# Substitutions in a minibinder against a Streptomyces RICIN domain protein

The target is a RICIN domain-containing protein from Streptomyces, and the sequence used here may be just one domain of it. The site is a largely hydrophobic patch of strands, bordered by loops with polar and charged side chains.

Target sequence: MRSSRLGLTAAILLALALGTATPASAAPNDGAITTLRATSYNACLDGNQAGRTYVSDCDRNNSYHRWQWIARGDGFQLRSQGTGRCLADDGSRIVTRTCNTGDLRQIWLANDAEFDEGYVQLLNNATSRYLAYASDIGLTGVTQHESYGWFPEAI

The starting design is a helical minibinder of 93 residues: GLTEEEKEVLYFYLEKFKQGIEEDDIFYMAYPKEHIGQIFDDDEEIKKILKKMKPKLEEVYEYNGLEMYEKFNEAKDEFREIVEELEKYVDNS

Structure prediction before any mutation:
Amino acid sequence: MRSSRLGLTAAILLALALGTATPASAAPNDGAITTLRATSYNACLDGNQAGRTYVSDCDRNNSYHRWQWIARGDGFQLRSQGTGRCLADDGSRIVTRTCNTGDLRQIWLANDAEFDEGYVQLLNNATSRYLAYASDIGLTGVTQHESYGWFPEAI
Amino acid sequence: GLTEEEKEVLYFYLEKFKQGIEEDDIFYMAYPKEHIGQIFDDDEEIKKILKKMKPKLEEVYEYNGLEMYEKFNEAKDEFREIVEELEKYVDNS
């Protein structure tokens, strides 16, 4: 947390000193609609009307692969364009459920990757677990042990 | 052989497989396979063992979703045997 406050002060000074040249951020702007592609595979976060999530071959024309980033404090809700439901860690699984701004299980902190690789790590604000995948069988999950990278790619 | 550092990595993931099996956590049964395959992509025996895992993980996932618990447990037991095969390879390396 100290880096974000000191980084904000330093980033403001750097932005003013450098004009428009600010470090690239992988996190999209509020309201942006992107896919979320696993960094290691052509596998995109997907979710159906029943609230189940998984990863499947990326298709930007598939509304179930499109997620709207909605800023909420220091993090984001991720609302499926296909279902209107928000991504959540329910304590055991990754689901989508009715969007609720008071539900920290739907709030994701987008941690930038080192070295500006263009991806984020998505840390759940309530559970402190990273959004993860096992692309071999299309499974989503969460873990505290390792971070996973996701490319947010604009449509 | 495997180096001591390589064995430590493999034992870490073997522990995660075992946690997944014990807790019926399909994600923990599945996710270590991908990491091991990436790290040990030049080990032919590890690759052969990991290849056996995929069809069993697919069965575990399917039978859990269908609530076919006897078949789920049978597939899980078969998956456990493959995990034990990997552990024996690591132990003997």
């Amino acid at each position: 947390m100290r880096s974000s406050r000191l980084g904000l002060t330093a980033a403001i000074l750097l932005a003013l000193a450098l004009g428009t040249a600010t470090p690239a951020s992988a996190a999209p702007n509020d309201g942006a609609i992107t896919t979320l592609r696993a960094t290691s595979y052509n596998a995109c976060l997907d979710g159906n009307q029943a609230g189940r999530t998984y990863v499947s071959d990326c298709d930007r024309n598939n509304s179930y692969h499109r997620w709207q980033w909605i800023a909420r404090g220091d993090g984001f809700q991720l609302r499926s364009q296909g279902t209107g439901r928000c991504l959540a860690d329910d304590g055991s699984r990754i689901v989508t459920r009715t969007c609720n701004t008071g539900d920290l299980r739907q709030i994701w902190l987008a941690n930038d990757a080192e070295f500006d690789e263009g991806y984020v790590q998505l840390l759940n604000n309530a559970t402190s677990r990273y959004l993860a995948y096992a692309s071999d069988i299309g499974l989503t999950g969460v873990t505290q042990h390792e971070s996973y990278g996701w490319f947010p790619e604009a449509i | 052989g495997l180096t001591e550092e390589e064995k430590e990595v493999l034992y870490f993931y073997l522990e995660k497989f075992k946690q997944g099996i014990e807790e019926d956590d399909i994600f923990y049964m599945a996710y270590p396979k991908e990491h091991i395959g990436q790290i040990f992509d030049d080990d032919e025996e590890i690759k052969k063992i990991l290849k056996k895992m995929k069809p069993k993980l697919e069965e575990v996932y399917e039978y859990n979703g269908l609530e076919m618990y006897e078949k789920f447990n049978e597939a899980k037991d078969e998956f456990r045997e493959i995990v034990e095969e990997l552990e024996k390879y690591v132990d003997n390396s």

All structures and binding outcomes here are predictions, with no experimental measurements behind them.

At the start, the binder's second helix lies across target residues Ala132 to Thr143. Its first helix meets target His145 and Glu146, and its third reaches target Asp136 and Leu139. Each mutant is made from, and compared with, the best design so far, which I call the template.

1. Lys54His changes a third-helix lysine that rests against target Asp136 and forms a salt bridge with it. For this mutant, predicted binding to the target is steady, and the template stays. His54 still touches Asp136 without the salt bridge, so that charge pair probably contributes little.

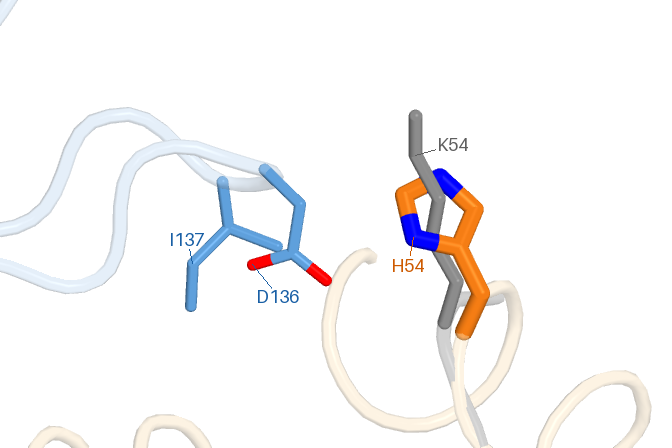
Lys54His beside target Asp136 and Ile137, with the old side chain in gray, the new one in orange and target residues in blue. In every panel, a dashed line is a polar contact in that particular model; only those that persist from model to model count as bonds in the text.

2. Gln38Glu puts a charge on a second-helix residue that only grazes target Ser40 and Tyr41. Its predicted affinity class is unaltered, so it is not kept. Glu38 hydrogen-bonds to target Tyr41, and binder Ile39 picks up target Leu8. The cost of taking a carboxylate partly out of water may cancel these gains.

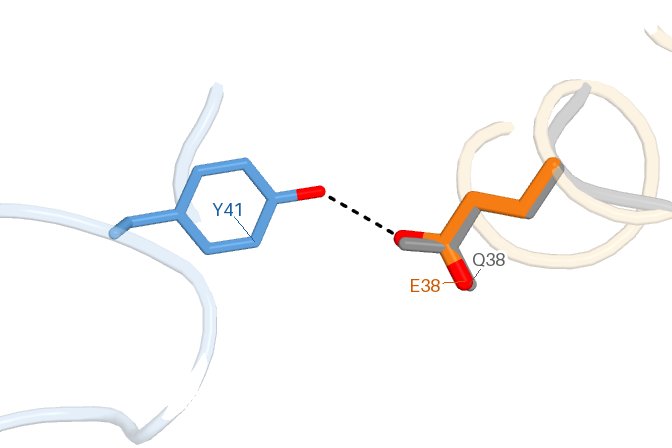
Gln38Glu near target Tyr41, with the old binder laid onto the new pose.

3. Phe27Tyr adds a hydroxyl to a second-helix ring nestled among target Ala132, Tyr133, Ala134, Leu139, Thr140 and Gly141. Computed binding strength seems far lower than for the template, and the mutant is dropped. It has no reliable bound position. Probably this snug patch offers the hydroxyl neither room nor a hydrogen-bond partner.

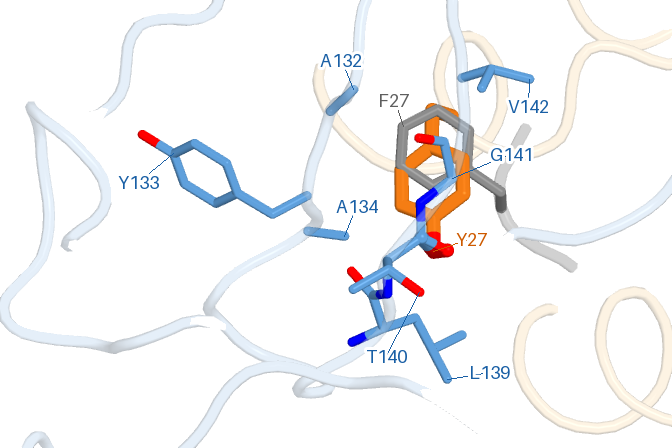
Phe27Tyr among target Ala132 to Ala134 and Leu139 to Val142.

4. Ile26Ala shortens the neighboring side chain, which leans on target Leu139. The result is predicted to be a far poorer binder than the template, so Ile26 stays. The mutant cannot be placed on the target with confidence, which suggests that this template needs the isoleucine's hydrophobic bulk.

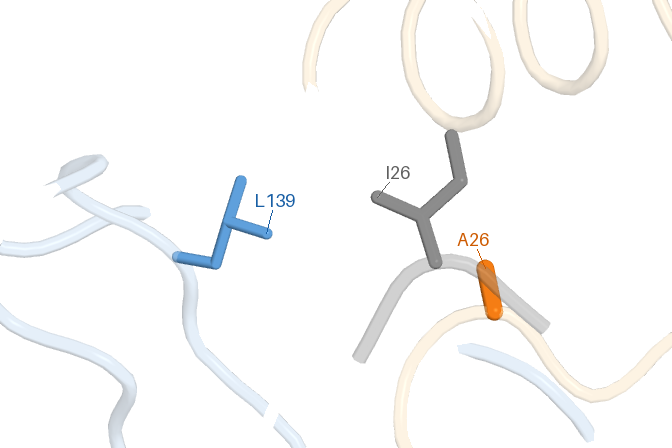
Ile26Ala next to target Leu139.

5. Ala30Lys + Lys54Arg changes a second-helix alanine touching target Ile137, along with the lysine paired with target Asp136. For this pair, modelled binding is lower, and neither is kept. No dependable pose emerges. A long, charged residue at position 30 may suit the hydrophobic surface poorly, but the two effects cannot be separated.

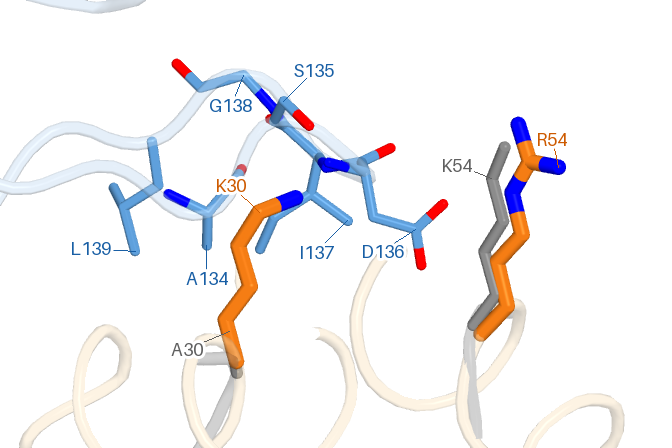
Ala30Lys + Lys54Arg laid onto the earlier design's pose, beside target Ala134 to Leu139.

6. Glu58His replaces a third-helix glutamate that just brushes target Ile137. The predicted affinity class is improved, and this becomes the template. His58 lies against target Ile137 and hydrogen-bonds to the backbone of target Asp136. Elsewhere, binder Lys33 and Tyr61 gain packing on those two residues, binder Glu34 trades packing on target Tyr41 for a hydrogen bond to target Ser40, and binder Phe27 loses target Leu139. Histidine plausibly fits this loop better while removing a negative charge near the aspartate.

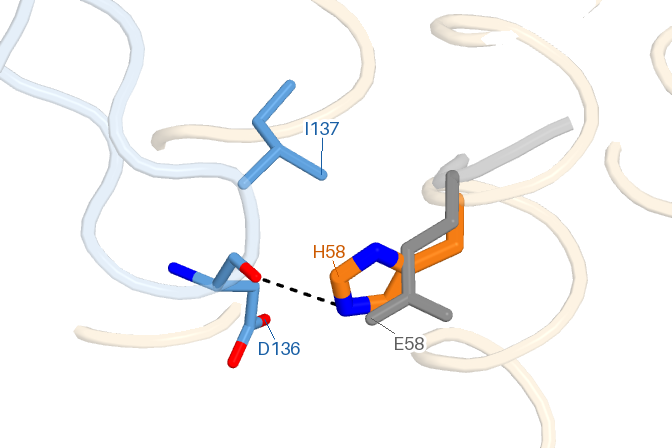
Glu58His beside target Asp136 and Ile137.

7. His58Met swaps that histidine, with its backbone hydrogen bond and packing, for a flexible nonpolar side chain. Predicted binding strength seems lower than for the template, so His58 stays. Met58 still touches target Ile137 but loses the hydrogen bond, while binder Glu34 moves from target Ser40 to target Ala134 and Ser135. Hydrophobic contact alone apparently does not replace what histidine provides.

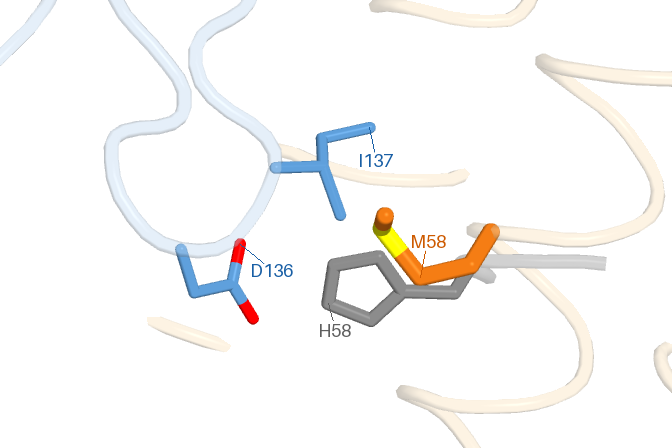
His58Met beside target Asp136 and Ile137.

8. Ala30Val adds two methyl groups to the alanine that sits against target Ile137. This is expected to be a far better binder than the template, and it takes over that role. Val30 settles on target Ala134 and the pose shifts. Binder Glu23 now hydrogen-bonds to target Gln144 and His145, and binder Asp25 to target Thr143. Binder Phe12, Ile26 and Lys33 lose their packing on target His145, Leu139 and Asp136, respectively. The gain probably reflects both a better hydrophobic fit and the new polar contacts.

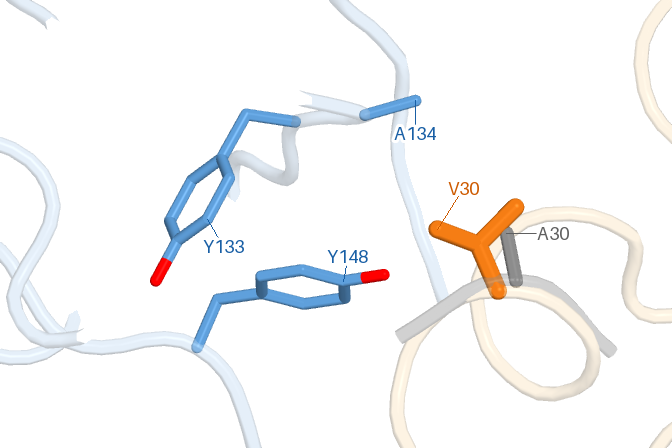
Ala30Val near target Tyr133, Ala134 and Tyr148, with the old binder laid onto the new pose.

9. Tyr13Ala + Phe27Leu removes two aromatic rings. First-helix Tyr13 has no consistent target contact in this template, while Phe27 covers the strand patch and target Tyr148, to which it also makes a backbone hydrogen bond. For this pair, predicted binding is far lower, and the template stays. No trustworthy pose is found. Leucine may cover the patch less well than a flat ring, though losing Tyr13 could also matter.

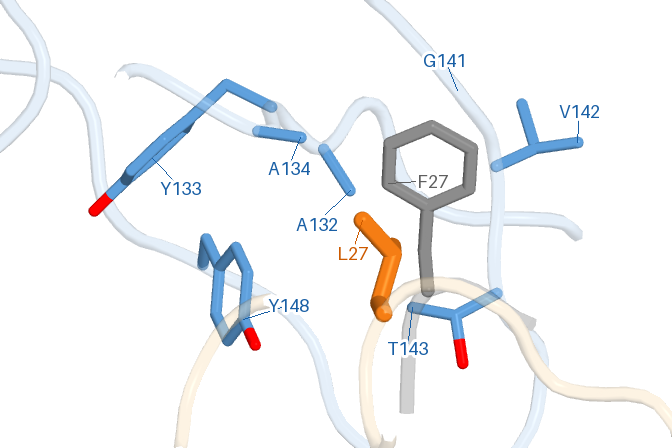
Phe27Leu among target Ala132 to Ala134, Gly141 to Thr143 and Tyr148.

10. Tyr13Phe + Glu23Ser takes the hydroxyl off the same tyrosine and shortens the first-helix glutamate bonded to target Gln144 and His145. The computed affinity class is severely compromised, so both are discarded. The bound arrangement is uncertain. Serine is probably too short to reach those partners, but neither substitution is tested alone.

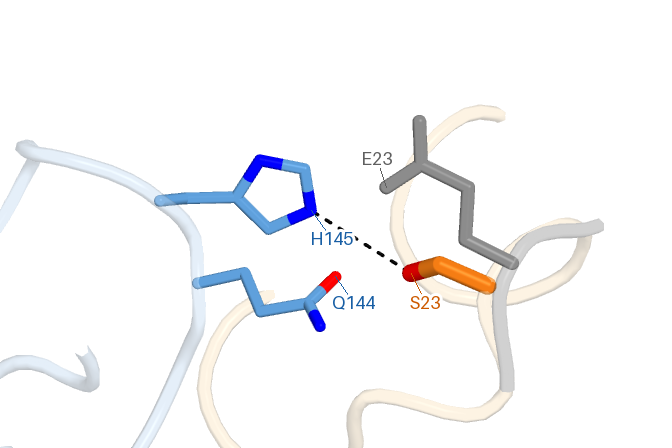
Glu23Ser near target Gln144 and His145.

11. Lys54Ala trims a lysine that now lies along target Asp136 and Ile137 and hydrogen-bonds to the Asp136 backbone. Modelled binding strength seems level with the template, which is retained. Ala54 hardly reaches either residue, and binder Phe27 loses its packing on target Tyr148. As with histidine here, the lysine's contacts appear dispensable.

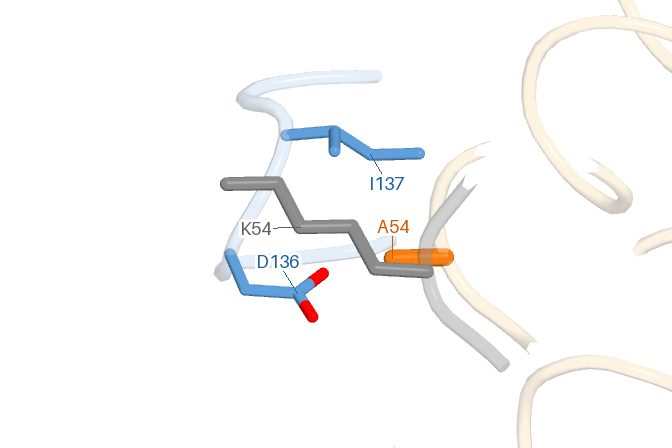
Lys54Ala beside target Asp136 and Ile137.

12. Tyr61Ser removes a third-helix ring that rests on target Arg93 and Leu139 and hydrogen-bonds to the arginine. The prediction is a far poorer binder than the template, so Tyr61 stays. Ser61 only skims target Leu139. It still has a hydroxyl, but presumably lacks the reach and packing surface of tyrosine.

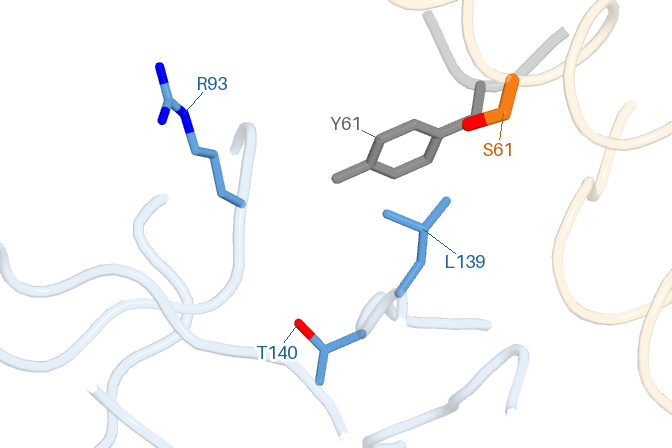
Tyr61Ser near target Arg93, Leu139 and Thr140.

13. His35Leu + Ile39Asn changes two second-helix residues: His35 has no lasting target contact, and Ile39 only grazes target Thr9. For this pair, computed binding is far lower, and neither is kept. The mutant has no reliable pose, and the old contacts do not explain the loss. Exchanging polar and nonpolar character may disturb the binder's own packing.

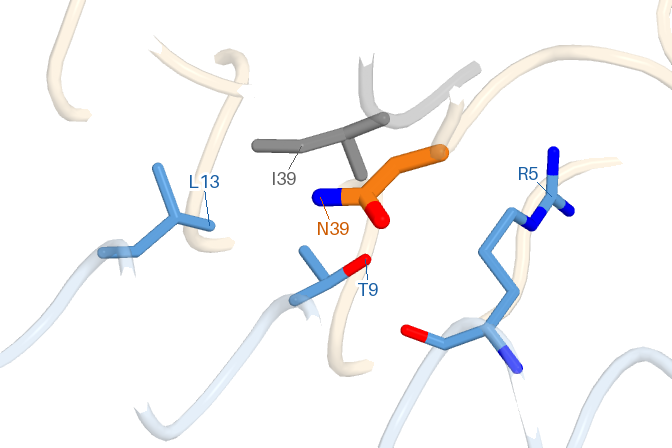
Ile39Asn laid onto the earlier design's pose, near target Arg5, Thr9 and Leu13.

14. Pro32Ala + Val60Leu alters the second and third helices at positions with no regular target contact. The predicted affinity class is improved, and the pair enters the template. Neither new residue engages the target steadily. Binder Glu34 regains target Tyr41, binder Gln38 loses target Ser40, and binder Lys54 loses its bond to the target Asp136 backbone, none of which clearly explains the gain. Alanine and leucine favor helices more than proline and valine do, so either or both may steady the fold.

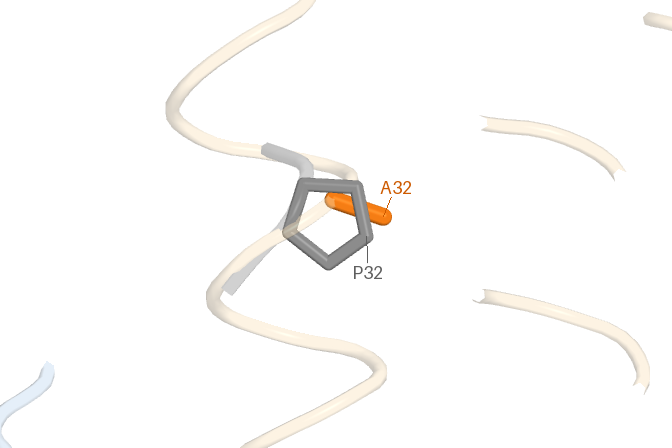
Pro32Ala, with no target residue close enough to be drawn.

15. Gln19Thr places a shorter, branched side chain at a first-helix position that scarcely reaches target His145. Predicted binding strength seems level with the template, so it is not adopted. Thr19 is just as marginal a contact, which fits a position at the edge of the interface.

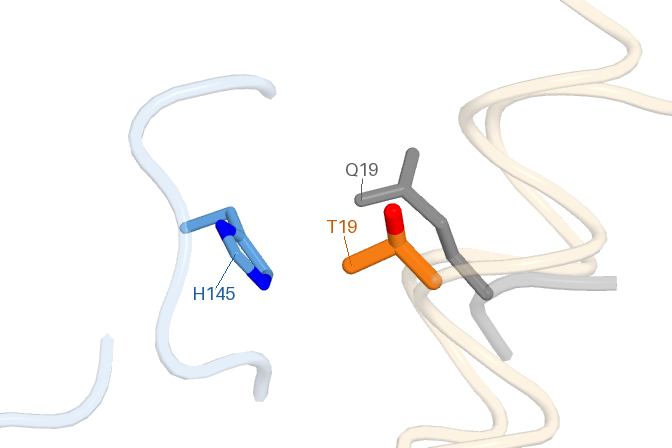
Gln19Thr near target His145.

The best design overall is mutant 14, which carries Ala30Val + Pro32Ala + Glu58His + Val60Leu. It is predicted to bind far better than the start, and its interface is modelled with confidence.

Final sequence: GLTEEEKEVLYFYLEKFKQGIEEDDIFYMVYAKEHIGQIFDDDEEIKKILKKMKPKLHELYEYNGLEMYEKFNEAKDEFREIVEELEKYVDNS

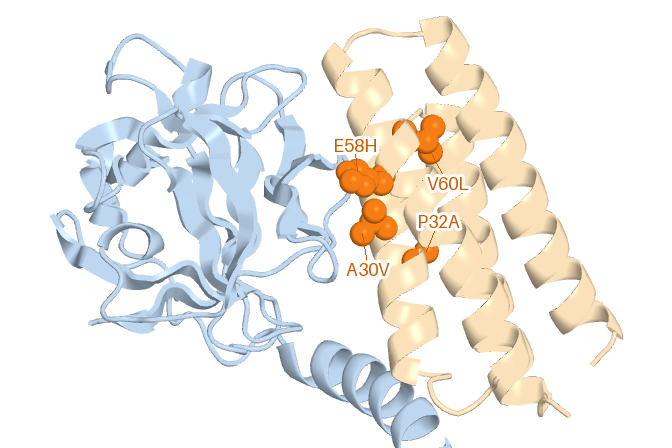
The final complex, with the target in pale blue, the binder in pale orange and the side chains that differ from the start as orange spheres.

So what does this target want? At the center, the predictions favor closely fitted hydrophobic residues: phenylalanine at binder position 27 on the strand patch, and valine at 30 against target Ala134. On the third helix they favor tyrosine at 61, spanning target Arg93 and Leu139, and histidine at 58 against target Ile137, although its backbone hydrogen bond is absent from the final model.

Polar contacts surround this center. Binder Glu23 and Asp25 bond to the target's Thr143 to His145 stretch. Salt bridges join binder Glu6 and Asp42 to target Arg5, binder Glu62 to target Arg93, and binder Lys33 to target Asp136, though none of these is tested alone. Binder positions 19, 38 and 54 tolerate the single substitutions tried, and the helix-friendly pair of Ala32 and Leu60 is favored away from the contact surface.

The predictions argue against adding a hydroxyl at binder position 27, shrinking Tyr61 or, at least in the starting pose, shrinking Ile26. They also disfavor the pairs Ala30Lys + Lys54Arg, Tyr13Ala + Phe27Leu, Tyr13Phe + Glu23Ser and His35Leu + Ile39Asn. That last pair is a reminder that residues with little target contact are not necessarily free to change.